Nanobody design against a LamG domain-containing protein

The target was a LamG domain-containing protein from Hymenobacteraceae: MKQINLLVYSASLALAFTACTPQKPILWNVTPTGLAGQATTVLGNPTQGAGRNGAPAVAFDGVDDGFLIDHNAIAGVDEFTVEVIFKPNAAYPSNIEQRFLHIEDPANPNRRLLLELRLTQDNQWYADFFVKSDNGQLTLMDSTKTHPVNQWATMTLVYKDKKVTGYVNGRPEVTGNLEFLPLPASAKTAIGTRMDKRSWFNGEIETVRFFQTALMPKKYSDGLPTTTQ

The starting nanobody, numbered sequentially rather than by an antibody scheme, was: QVQLQESGGGLVQAGGSLRLSCAASGSITRIIDMGWYRQAPGKQRELVAAIASGGRITYANSVKGRFTISRDNAANTVYLQMNSLKPEDTAVYYCNVEVDVEPNPKGDYWGQGTQVTVSS

Backbone model:
């Protein structure tokens, strides 16, 4: 006589996947000579910036300074977070549109994202978060949400489940809906410029940070992320 | 929606000059960047010169001092004055215009290209 073992549920074993932790951030601390461990083309003559409270930063002159980095930190992911800590200089009207983070598939330019700013004539800026995929694009900006030049700020782009949200200083400002297909490992990154070498950033960049998951930034006192873990 | 009309290409001897023009028309609320790109046979398209809405100009290193870009905002037209032309400048030249179309996302628009041939 054989007992029939009518068990149950290892349905609880489906919970094994919940032991996965979010991936740690990929942190890019760019120097005037580029990014350690990645093939980098240095454009112009980026210099050591003054930095935020003495933290290392790179200064960009708004003319020809930038980096082309042969790497894509969000390769193949279907959700992500991209954040830049930066200080834009007063440069109106010579540098109204500035594109200081650009990730693009060179084989398919219809797959790209950019973090951009626009200067106003009263020495403010507002964020422009641009995403493009095979099935459409979004330009996410709100010119009524202005921020002062010559002050450190963050821009954070978060993507999950066809929702794109742009944050400035940890607060949501703009949102839209687009299916953003994963960028391939062959995609490249430009810092301080659009990848075709225009729309140059004038200011300082401290850190570029990537998460291969969607994470809402914490609200920060004075509008900057803390260094605490 | 945006249409680009290029003109001014052709054949010229080394050391000569040409002036390219490109007029943008159609549903345009704001032009951000205007510029010229070129593509020689077997090469990738490269930026030659761009002029931003606020007047910031970018030149490729290979053309600095020889080429001058300008724009007429009233006519939505960009020009490229090409002086001291070299055989290495032989390429198809493409007009590019980036527009900011509210409430729709901004877009890049391209001309069909105009051939520039510099003979030695």
């Amino acid at each position: 006589m054989k007992q029939i073992n009518l068990l149950v549920y290892s349905a609880s074993l489906a919970l094994a996947f919940t032991a996965c932790t979010p991936q740690k951030p990929i942190l890019w601390n760019v120097t005037p000579t580029g990014l350690a461990g990645q093939a980098t083309t240095v454009l112009g003559n980026p210099t050591q910036g003054a930095g935020r409270n003495g933290a290392p930063a790179v200064a960009f002159d708004g003319v020809d300074d930038g980096f082309l980095i042969d790497h894509n930190a969000i390769a193949g992911v279907d959700e992500f977070t991209v954040e830049v800590i930066f200080k834009p200089n007063a440069a109106y009207p010579s540098n109204i549109e500035q594109r200081f983070l650009h990730i693009e598939d060179p084989a398919n330019p219809n797959r790209r994202l950019l973090l951009e700013l626009r200067l106003t004539q009263d020495n403010q800026w507002y964020a422009d978060f641009f995403v493009k995929s095979d099935n459409g694009q979004l330009t996410l900006m709100d010119s009524t949400k202005t921020h002062p030049v010559n002050q450190w700020a963050t821009m954070t782009l978060v993507y999950k489940d066809k929702k794109v949200t742009g944050y400035v200083n940890g607060r949501p400002e703009v949102t839209g809906n687009l299916e953003f297909l994963p960028l391939p490992a062959s995609a490249k990154t430009a810092i301080g410029t659009r990848m075709d070498k225009r729309s140059w950033f004038n200011g300082e960049i401290e850190t570029v940070r990537f998460f291969q998951t969607a994470l809402m930034p914490k609200k920060y006192s004075d509008g900057l992320p803390t260094t605490t873990q | 929606q945006v249409q680009l009309q290029e003109s001014g290409g052709g054949l010229v001897q080394a050391g000569g000059s040409l002036r390219l023009s490109c007029a943008a028309s159609g549903s345009i609320t704001r032009i951000i960047d205007m510029g010229w790109y070129r593509q020689a046979p077997g090469k990738q398209r490269e930026l030659v010169a761009a002029i931003a809405s606020g007047g910031r100009i970018t030149y490729a290193n290979s053309v600095k001092g020889r080429f001058t870009i300008s724009r007429d905002n009233a006519a939505n037209t960009v020009y490229l004055q090409m002086n001291s032309l070299k055989p290495e400048d032989t390429a198809v030249y493409y007009c590019n215009v980036e527009v900011d179309v509210e409430p729709n996302p901004k877009g890049d628009y391209w001309g069909q290209g105009t051939q520039v041939t510099v003979s030695s």

Every structure and effect reported here was computed, and none was measured.

Candidate 1. The binder was altered by replacing S with G at position 53 in CDR2, where the serine hydrogen-bonded to target E97. Its predicted grip was thereby greatly loosened, and no reliable binding pose emerged. Glycine lacks a hydroxyl and makes a loop more flexible, and either change could have been costly.

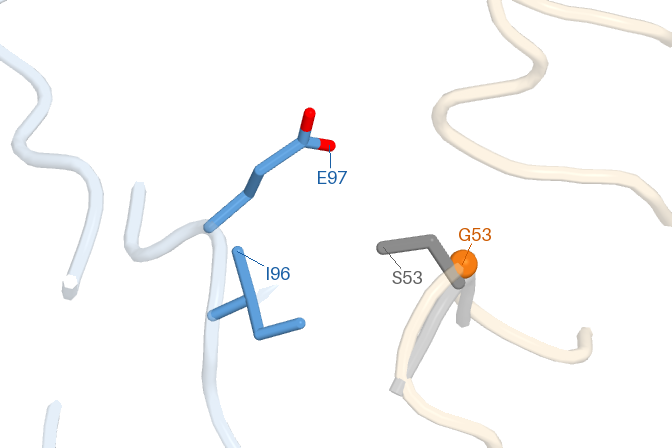
S to G at position 53 beside target I96 and E97, with the old side chain gray, the new one orange and target residues blue. The close-ups each come from a single predicted structure, whose polar contacts are dashed; the text counts only contacts that most of the models share.

Candidate 2. The replacements were R to Y at position 30, D to G at 33 and K to G at 106. In CDR1, R30 formed a salt bridge with target E97, and D33 with target R99 and R198. In CDR3, K106 paired with target E116 and D128. With these in place, predicted binding was far weaker than for the current lead, still the starting design. The pose was uncertain. Losing complementary charges probably hurt, though no single replacement could be blamed.

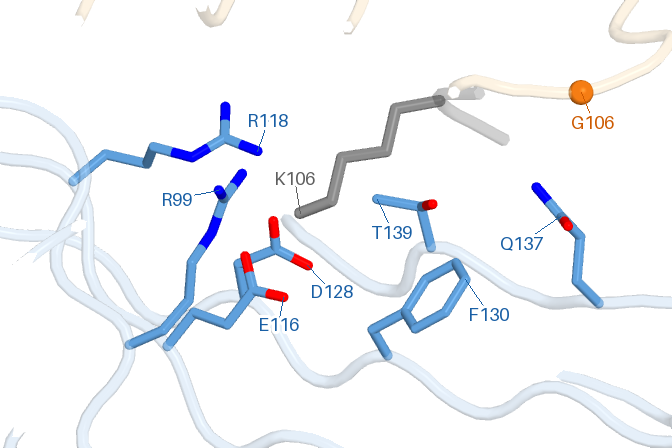
K to G at position 106, overlaid on the earlier pose, near target E116, D128, F130 and T139.

Candidate 3. This combined D to Y at position 33, E to P at 98 and K to S at 106. Like D33 and K106, CDR3's E98 made salt bridges, in its case with target R99, R194 and R198. Against the current lead, the combination was predicted to leave a much poorer binder, with no dependable placement. Charge was again removed, and proline may also have distorted CDR3.

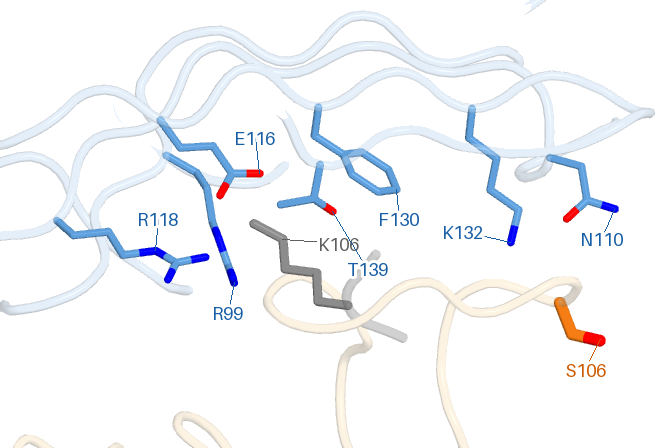
K to S at position 106, overlaid on the earlier pose, near target E116, F130, K132 and T139.

Candidate 4. The replacements were S to T at position 53, G to Q at 54 and P to G at 105. Binder S53 bonded to target E97, G54 grazed target P93, S94 and I96, and P105 rested against target Q137. When these were made, predicted binding went down sharply and the pose became unclear. Threonine retained a hydroxyl, but crowding in CDR2 or a floppier CDR3 could each have been responsible.

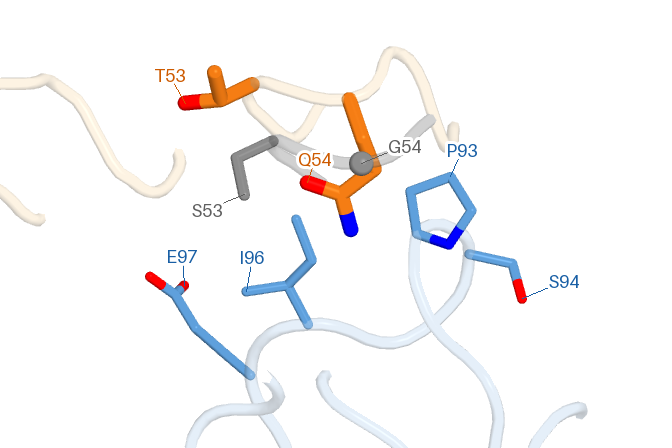
S to T at position 53 and G to Q at 54, near target P93, S94, I96 and E97.

Candidate 5. D was changed to E at position 100 in CDR3, where the aspartate paired with target R118. Once this was introduced, the binder was predicted to be neither tighter nor weaker. E100 only brushed target M141. Target R198 gained a hydrogen bond from binder N96 but lost contacts with binder D33, E98 and D108. The bridge to R118 thus seemed dispensable. The current lead was retained.

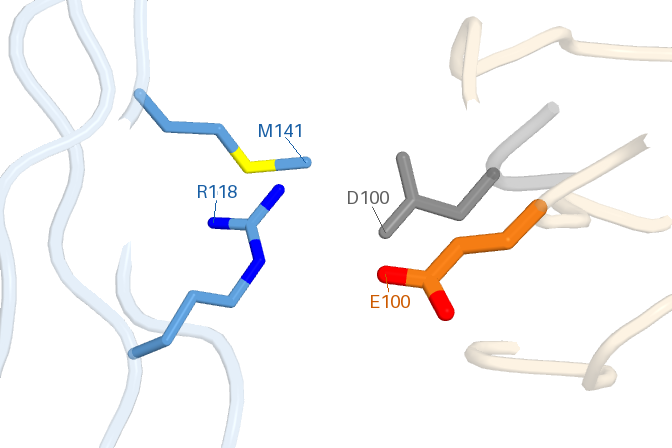
D to E at position 100, near target R118 and M141.

Candidate 6. The binder was altered by replacing R with K at position 56 in CDR2. The arginine lay against target S94 and hydrogen-bonded to it and to N95. The predicted grip was loosened, and the binder could not be placed with confidence. Lysine kept the charge but offers fewer hydrogen-bond donors, which may have mattered in this particular sequence.

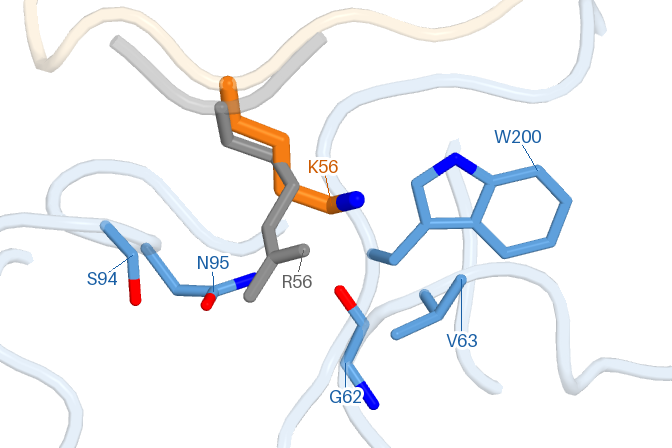
R to K at position 56, near target G62, S94, N95 and W200.

Candidate 7. R became N at position 30, where the arginine paired with target E97 but also sat near the positive target R118. With asparagine in place, predicted binding was weaker than for the current lead, and the pose was unresolved. Losing the attraction to E97 may have outweighed any relief from repulsion.

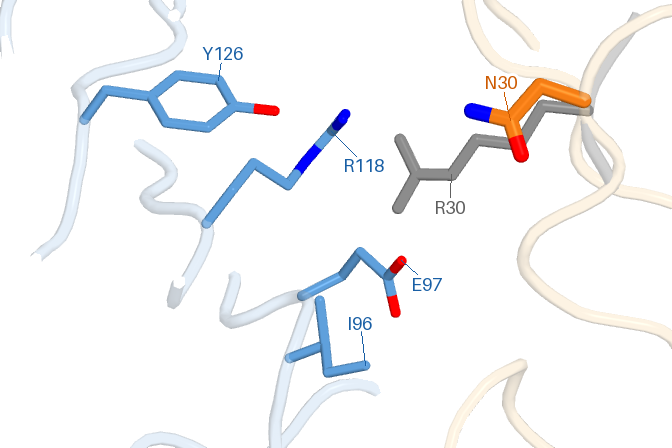
R to N at position 30, near target E97, R118 and Y126.

Candidate 8. S was changed to K at position 53, the hydrogen-bond partner of target E97. Against the current lead, this was predicted to leave a far poorer binder, without a trustworthy pose. Lysine might in principle pair with glutamate, but its long chain probably did not fit. Together with candidate 1, this suggested a need for a small hydrogen-bond donor.

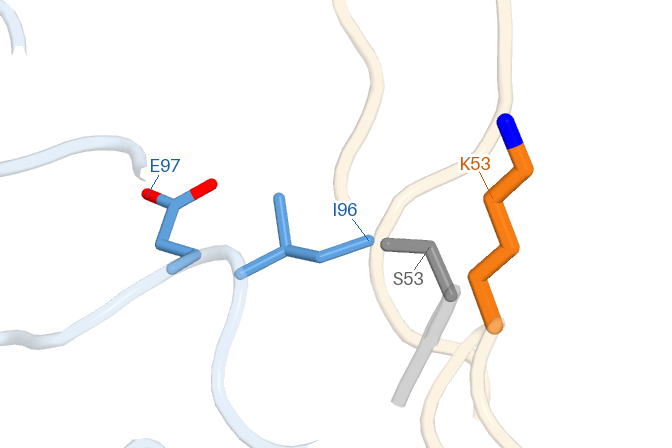
S to K at position 53, beside target I96 and E97.

Candidate 9. The replacements were G to R at position 54, T to I at 58 and K to S at 106. Binder G54 skimmed the target loop around S94, T58 leaned on and hydrogen-bonded to target W200, and K106 reached target E116 and D128. When these were made, predicted binding fell steeply and no clear pose remained. Added bulk and lost polar contacts were both plausible causes.

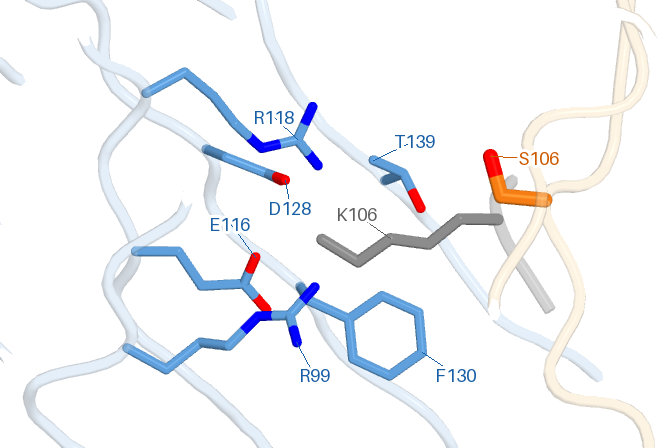
K to S at position 106, overlaid on the earlier pose, near target R99, E116, R118 and D128.

Candidate 10. I became L at position 32 in CDR1, where the isoleucine lay against target E97. Once leucine was introduced, the design became a tighter binder in the prediction. L32 still rested on E97, and binder N96 gained a hydrogen bond to target R198. Leucine branches farther from the backbone and may have let the loop settle better, although the contacts barely explained the gain. This became the current lead.

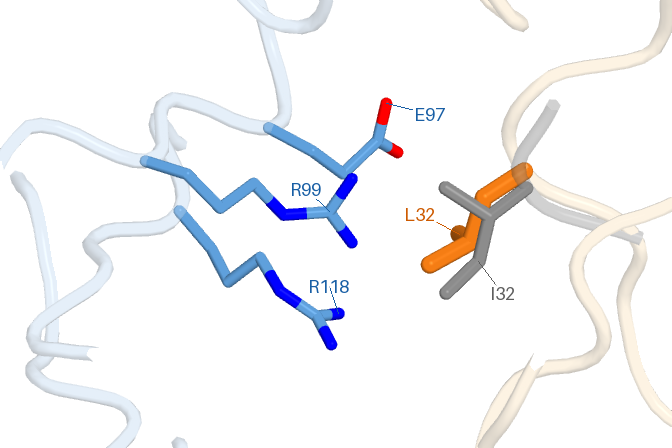
I to L at position 32, near target E97, R99 and R118.

Candidate 11. The binder was altered by replacing V with E at position 101 in CDR3, where the valine pressed against target T139 and M141. Its predicted grip was thereby tightened. E101 made no lasting target contact, but binder P105 now met T139, and binder R56 bonded to the backbone of target G62. Binder E98 and D108 lost their bridges to target R194, and binder N96 its bond to R198. Extra negative charge may have suited this arginine-rich surface, but the contacts gave no direct explanation. The candidate, carrying L32 and E101, became the current lead.

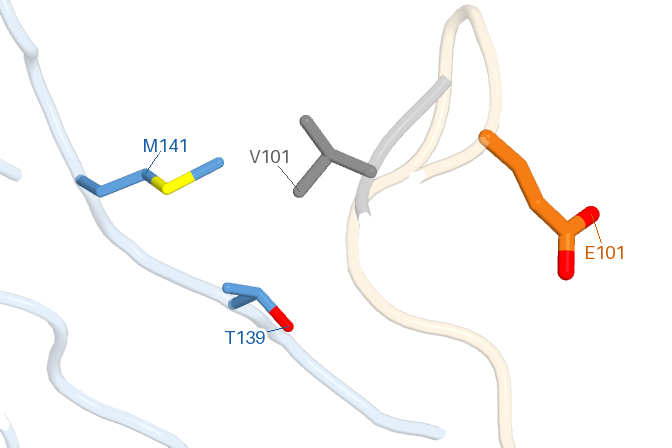
V to E at position 101, near target T139 and M141.

Candidate 12. G was changed to R at position 54, where the glycine made only glancing contact with target P93, S94 and I96. With arginine in place, predicted binding was far weaker than for the current lead, and the pose was indeterminate. The CDR2 turn probably needed glycine's small size or backbone freedom, so light contact did not imply room to spare.

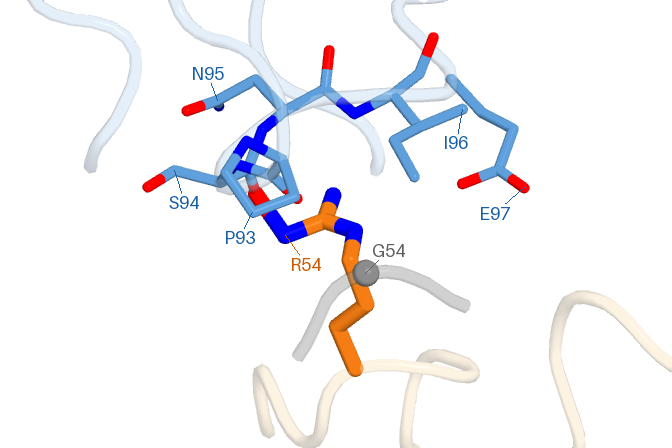
G to R at position 54, beside target residues P93 through E97.

Candidate 13. This combined L to P at position 32, D to S at 33 and A to V at 50. Binder L32 rested on target E97, D33 paired with target R198 and bonded to S199, and A50 lay against R198. Against the current lead, the result was predicted to be a much poorer binder. The pose shifted. P32 and V50 kept their predecessors' partners, while S33 offered R198 only a hydrogen bond. Binder D108 gained a bridge to R198, binder Y37 lost its bond there, and P105 left target T139. Disturbance around R198 was a likely, though unisolated, cause.

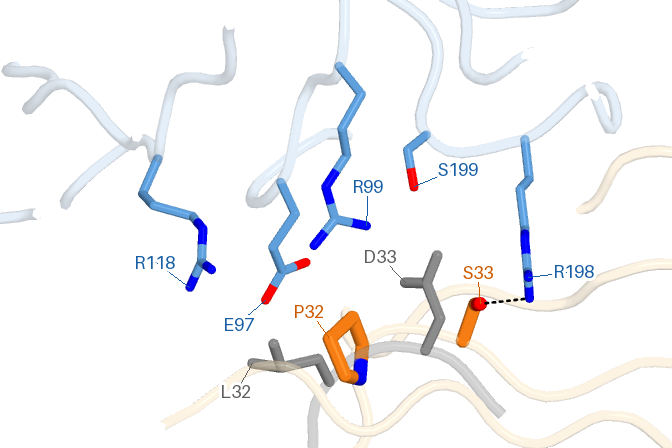
L to P at position 32 and D to S at 33, near target E97, R198 and S199.

Candidate 14. The replacements were L back to I at position 32, D to W at 33 and S to G at 53. Binder L32 and S53 both touched target E97, and D33 paired with target R198. When these were made, predicted binding dropped greatly, leaving no credible pose. I32 and G53 had each compared unfavorably before, so the bulky tryptophan's own effect remained unknown.

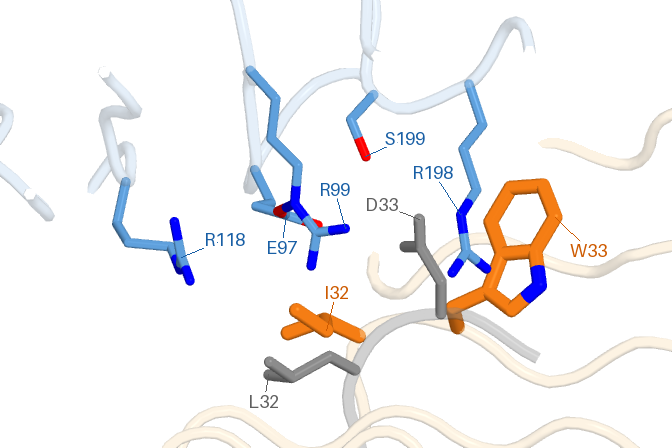
L to I at position 32 and D to W at 33, near target E97, R99 and R198.

Candidate 15. L became V at position 32, S became L at 53 and E became D at 98. The first two positions contacted target E97, and binder E98 paired with target R99. Once these were introduced, the design became a far weaker binder in the prediction, with its placement in doubt. Leucine could not supply serine's hydrogen bond, and the shorter valine and aspartate may have fallen short of their partners.

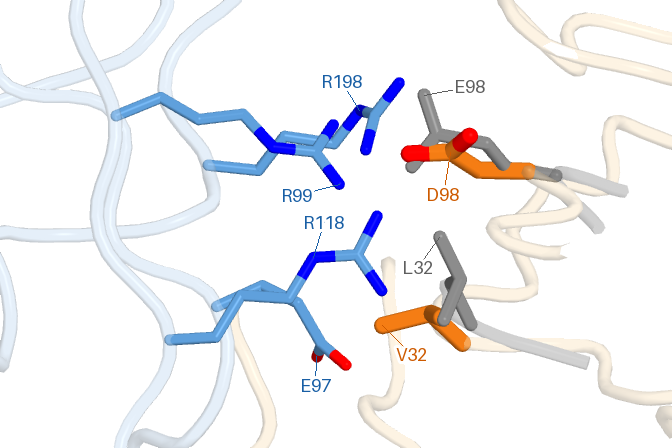
L to V at position 32 and E to D at 98, overlaid on the earlier pose, near target E97 and R99.

Candidate 16. The binder was altered by replacing A with L at position 52 in CDR2, where the alanine just brushed target S94. Its predicted grip was thereby greatly loosened, and no firm pose was found. As at positions 53 and 54, a larger side chain probably crowded the target or deformed the loop.

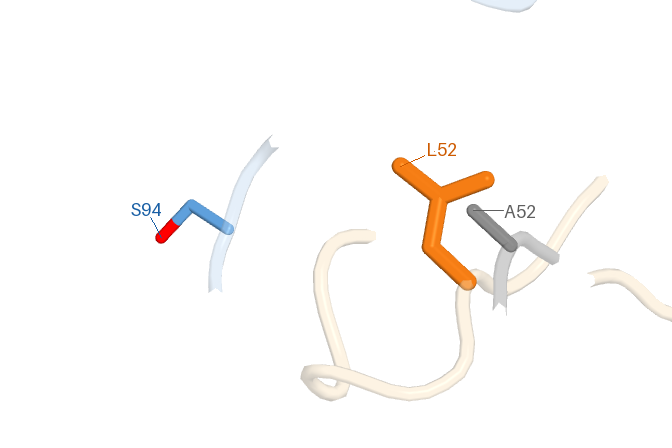
A to L at position 52, beside target S94.

Candidate 17. The replacements were R to K at position 56, D to E at 100 and E to P at 102. Binder R56 bonded to target G62, S94 and N95, D100 paired with target R118, and E102 had no persistent partner. With these in place, predicted binding was stronger than for the current lead, and all were kept. The pose shifted, with K56 merely grazing S94 and neither E100 nor P102 holding a steady contact. Binder D33 regained a bridge to target R99, R45 met target P109, and K106 made a backbone bond to target T139. Binder R30 moved away from target R118, while D33 and T58 lost bonds to target S199 and W200. Proline may have stiffened CDR3 usefully, but it was never tested alone. K56 had been unfavorable by itself and E100 neutral, so sequence context probably mattered.

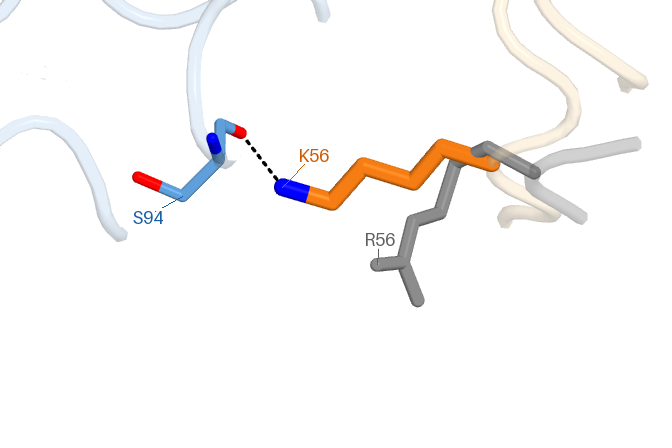
R to K at position 56 beside target S94, with the earlier binder overlaid on this candidate's pose.

Candidate 17 was the best design overall, carrying L32, K56, E100, E101 and P102. It had a confidently modelled interface and was predicted to bind far better than the starting nanobody.

Its sequence was: QVQLQESGGGLVQAGGSLRLSCAASGSITRILDMGWYRQAPGKQRELVAAIASGGKITYANSVKGRFTISRDNAANTVYLQMNSLKPEDTAVYYCNVEVEEPPNPKGDYWGQGTQVTVSS

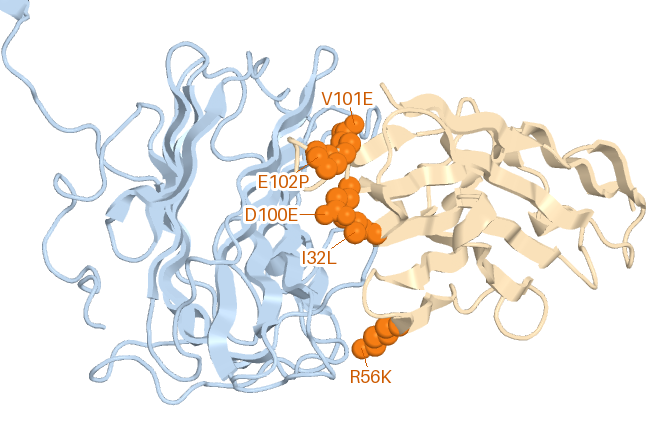
The final complex, with the target pale blue, the binder pale orange and side chains differing from the start as orange spheres.

The predictions favored a binder that matched this target's charges. Acidic binder residues met its basic ones: D33 paired with R99 and R198, E98 with R99, and D108 with R112 and K132. Binder K106 supplied a positive charge for target E116 and D128, and backbone bonds tied CDR3 to target K132, Q137 and T139. Binder Y37 hydrogen-bonded to target D196 and R198, with binder L47 and A50 also lying against R198. Binder R45 and W110 rested on target P109, and binder P105 on target M141.

Near target E97 and S94, the predictions favored a compact CDR2, with alanine at 52, a hydrogen-bonding serine at 53 and glycine at 54. They preferred leucine to isoleucine at 32, arginine to asparagine at 30, and glutamate to valine at 101. They argued against adding bulk at binder positions 52 to 54, and against removing the charges at 33, 98 and 106, although those charges were only ever removed alongside other replacements.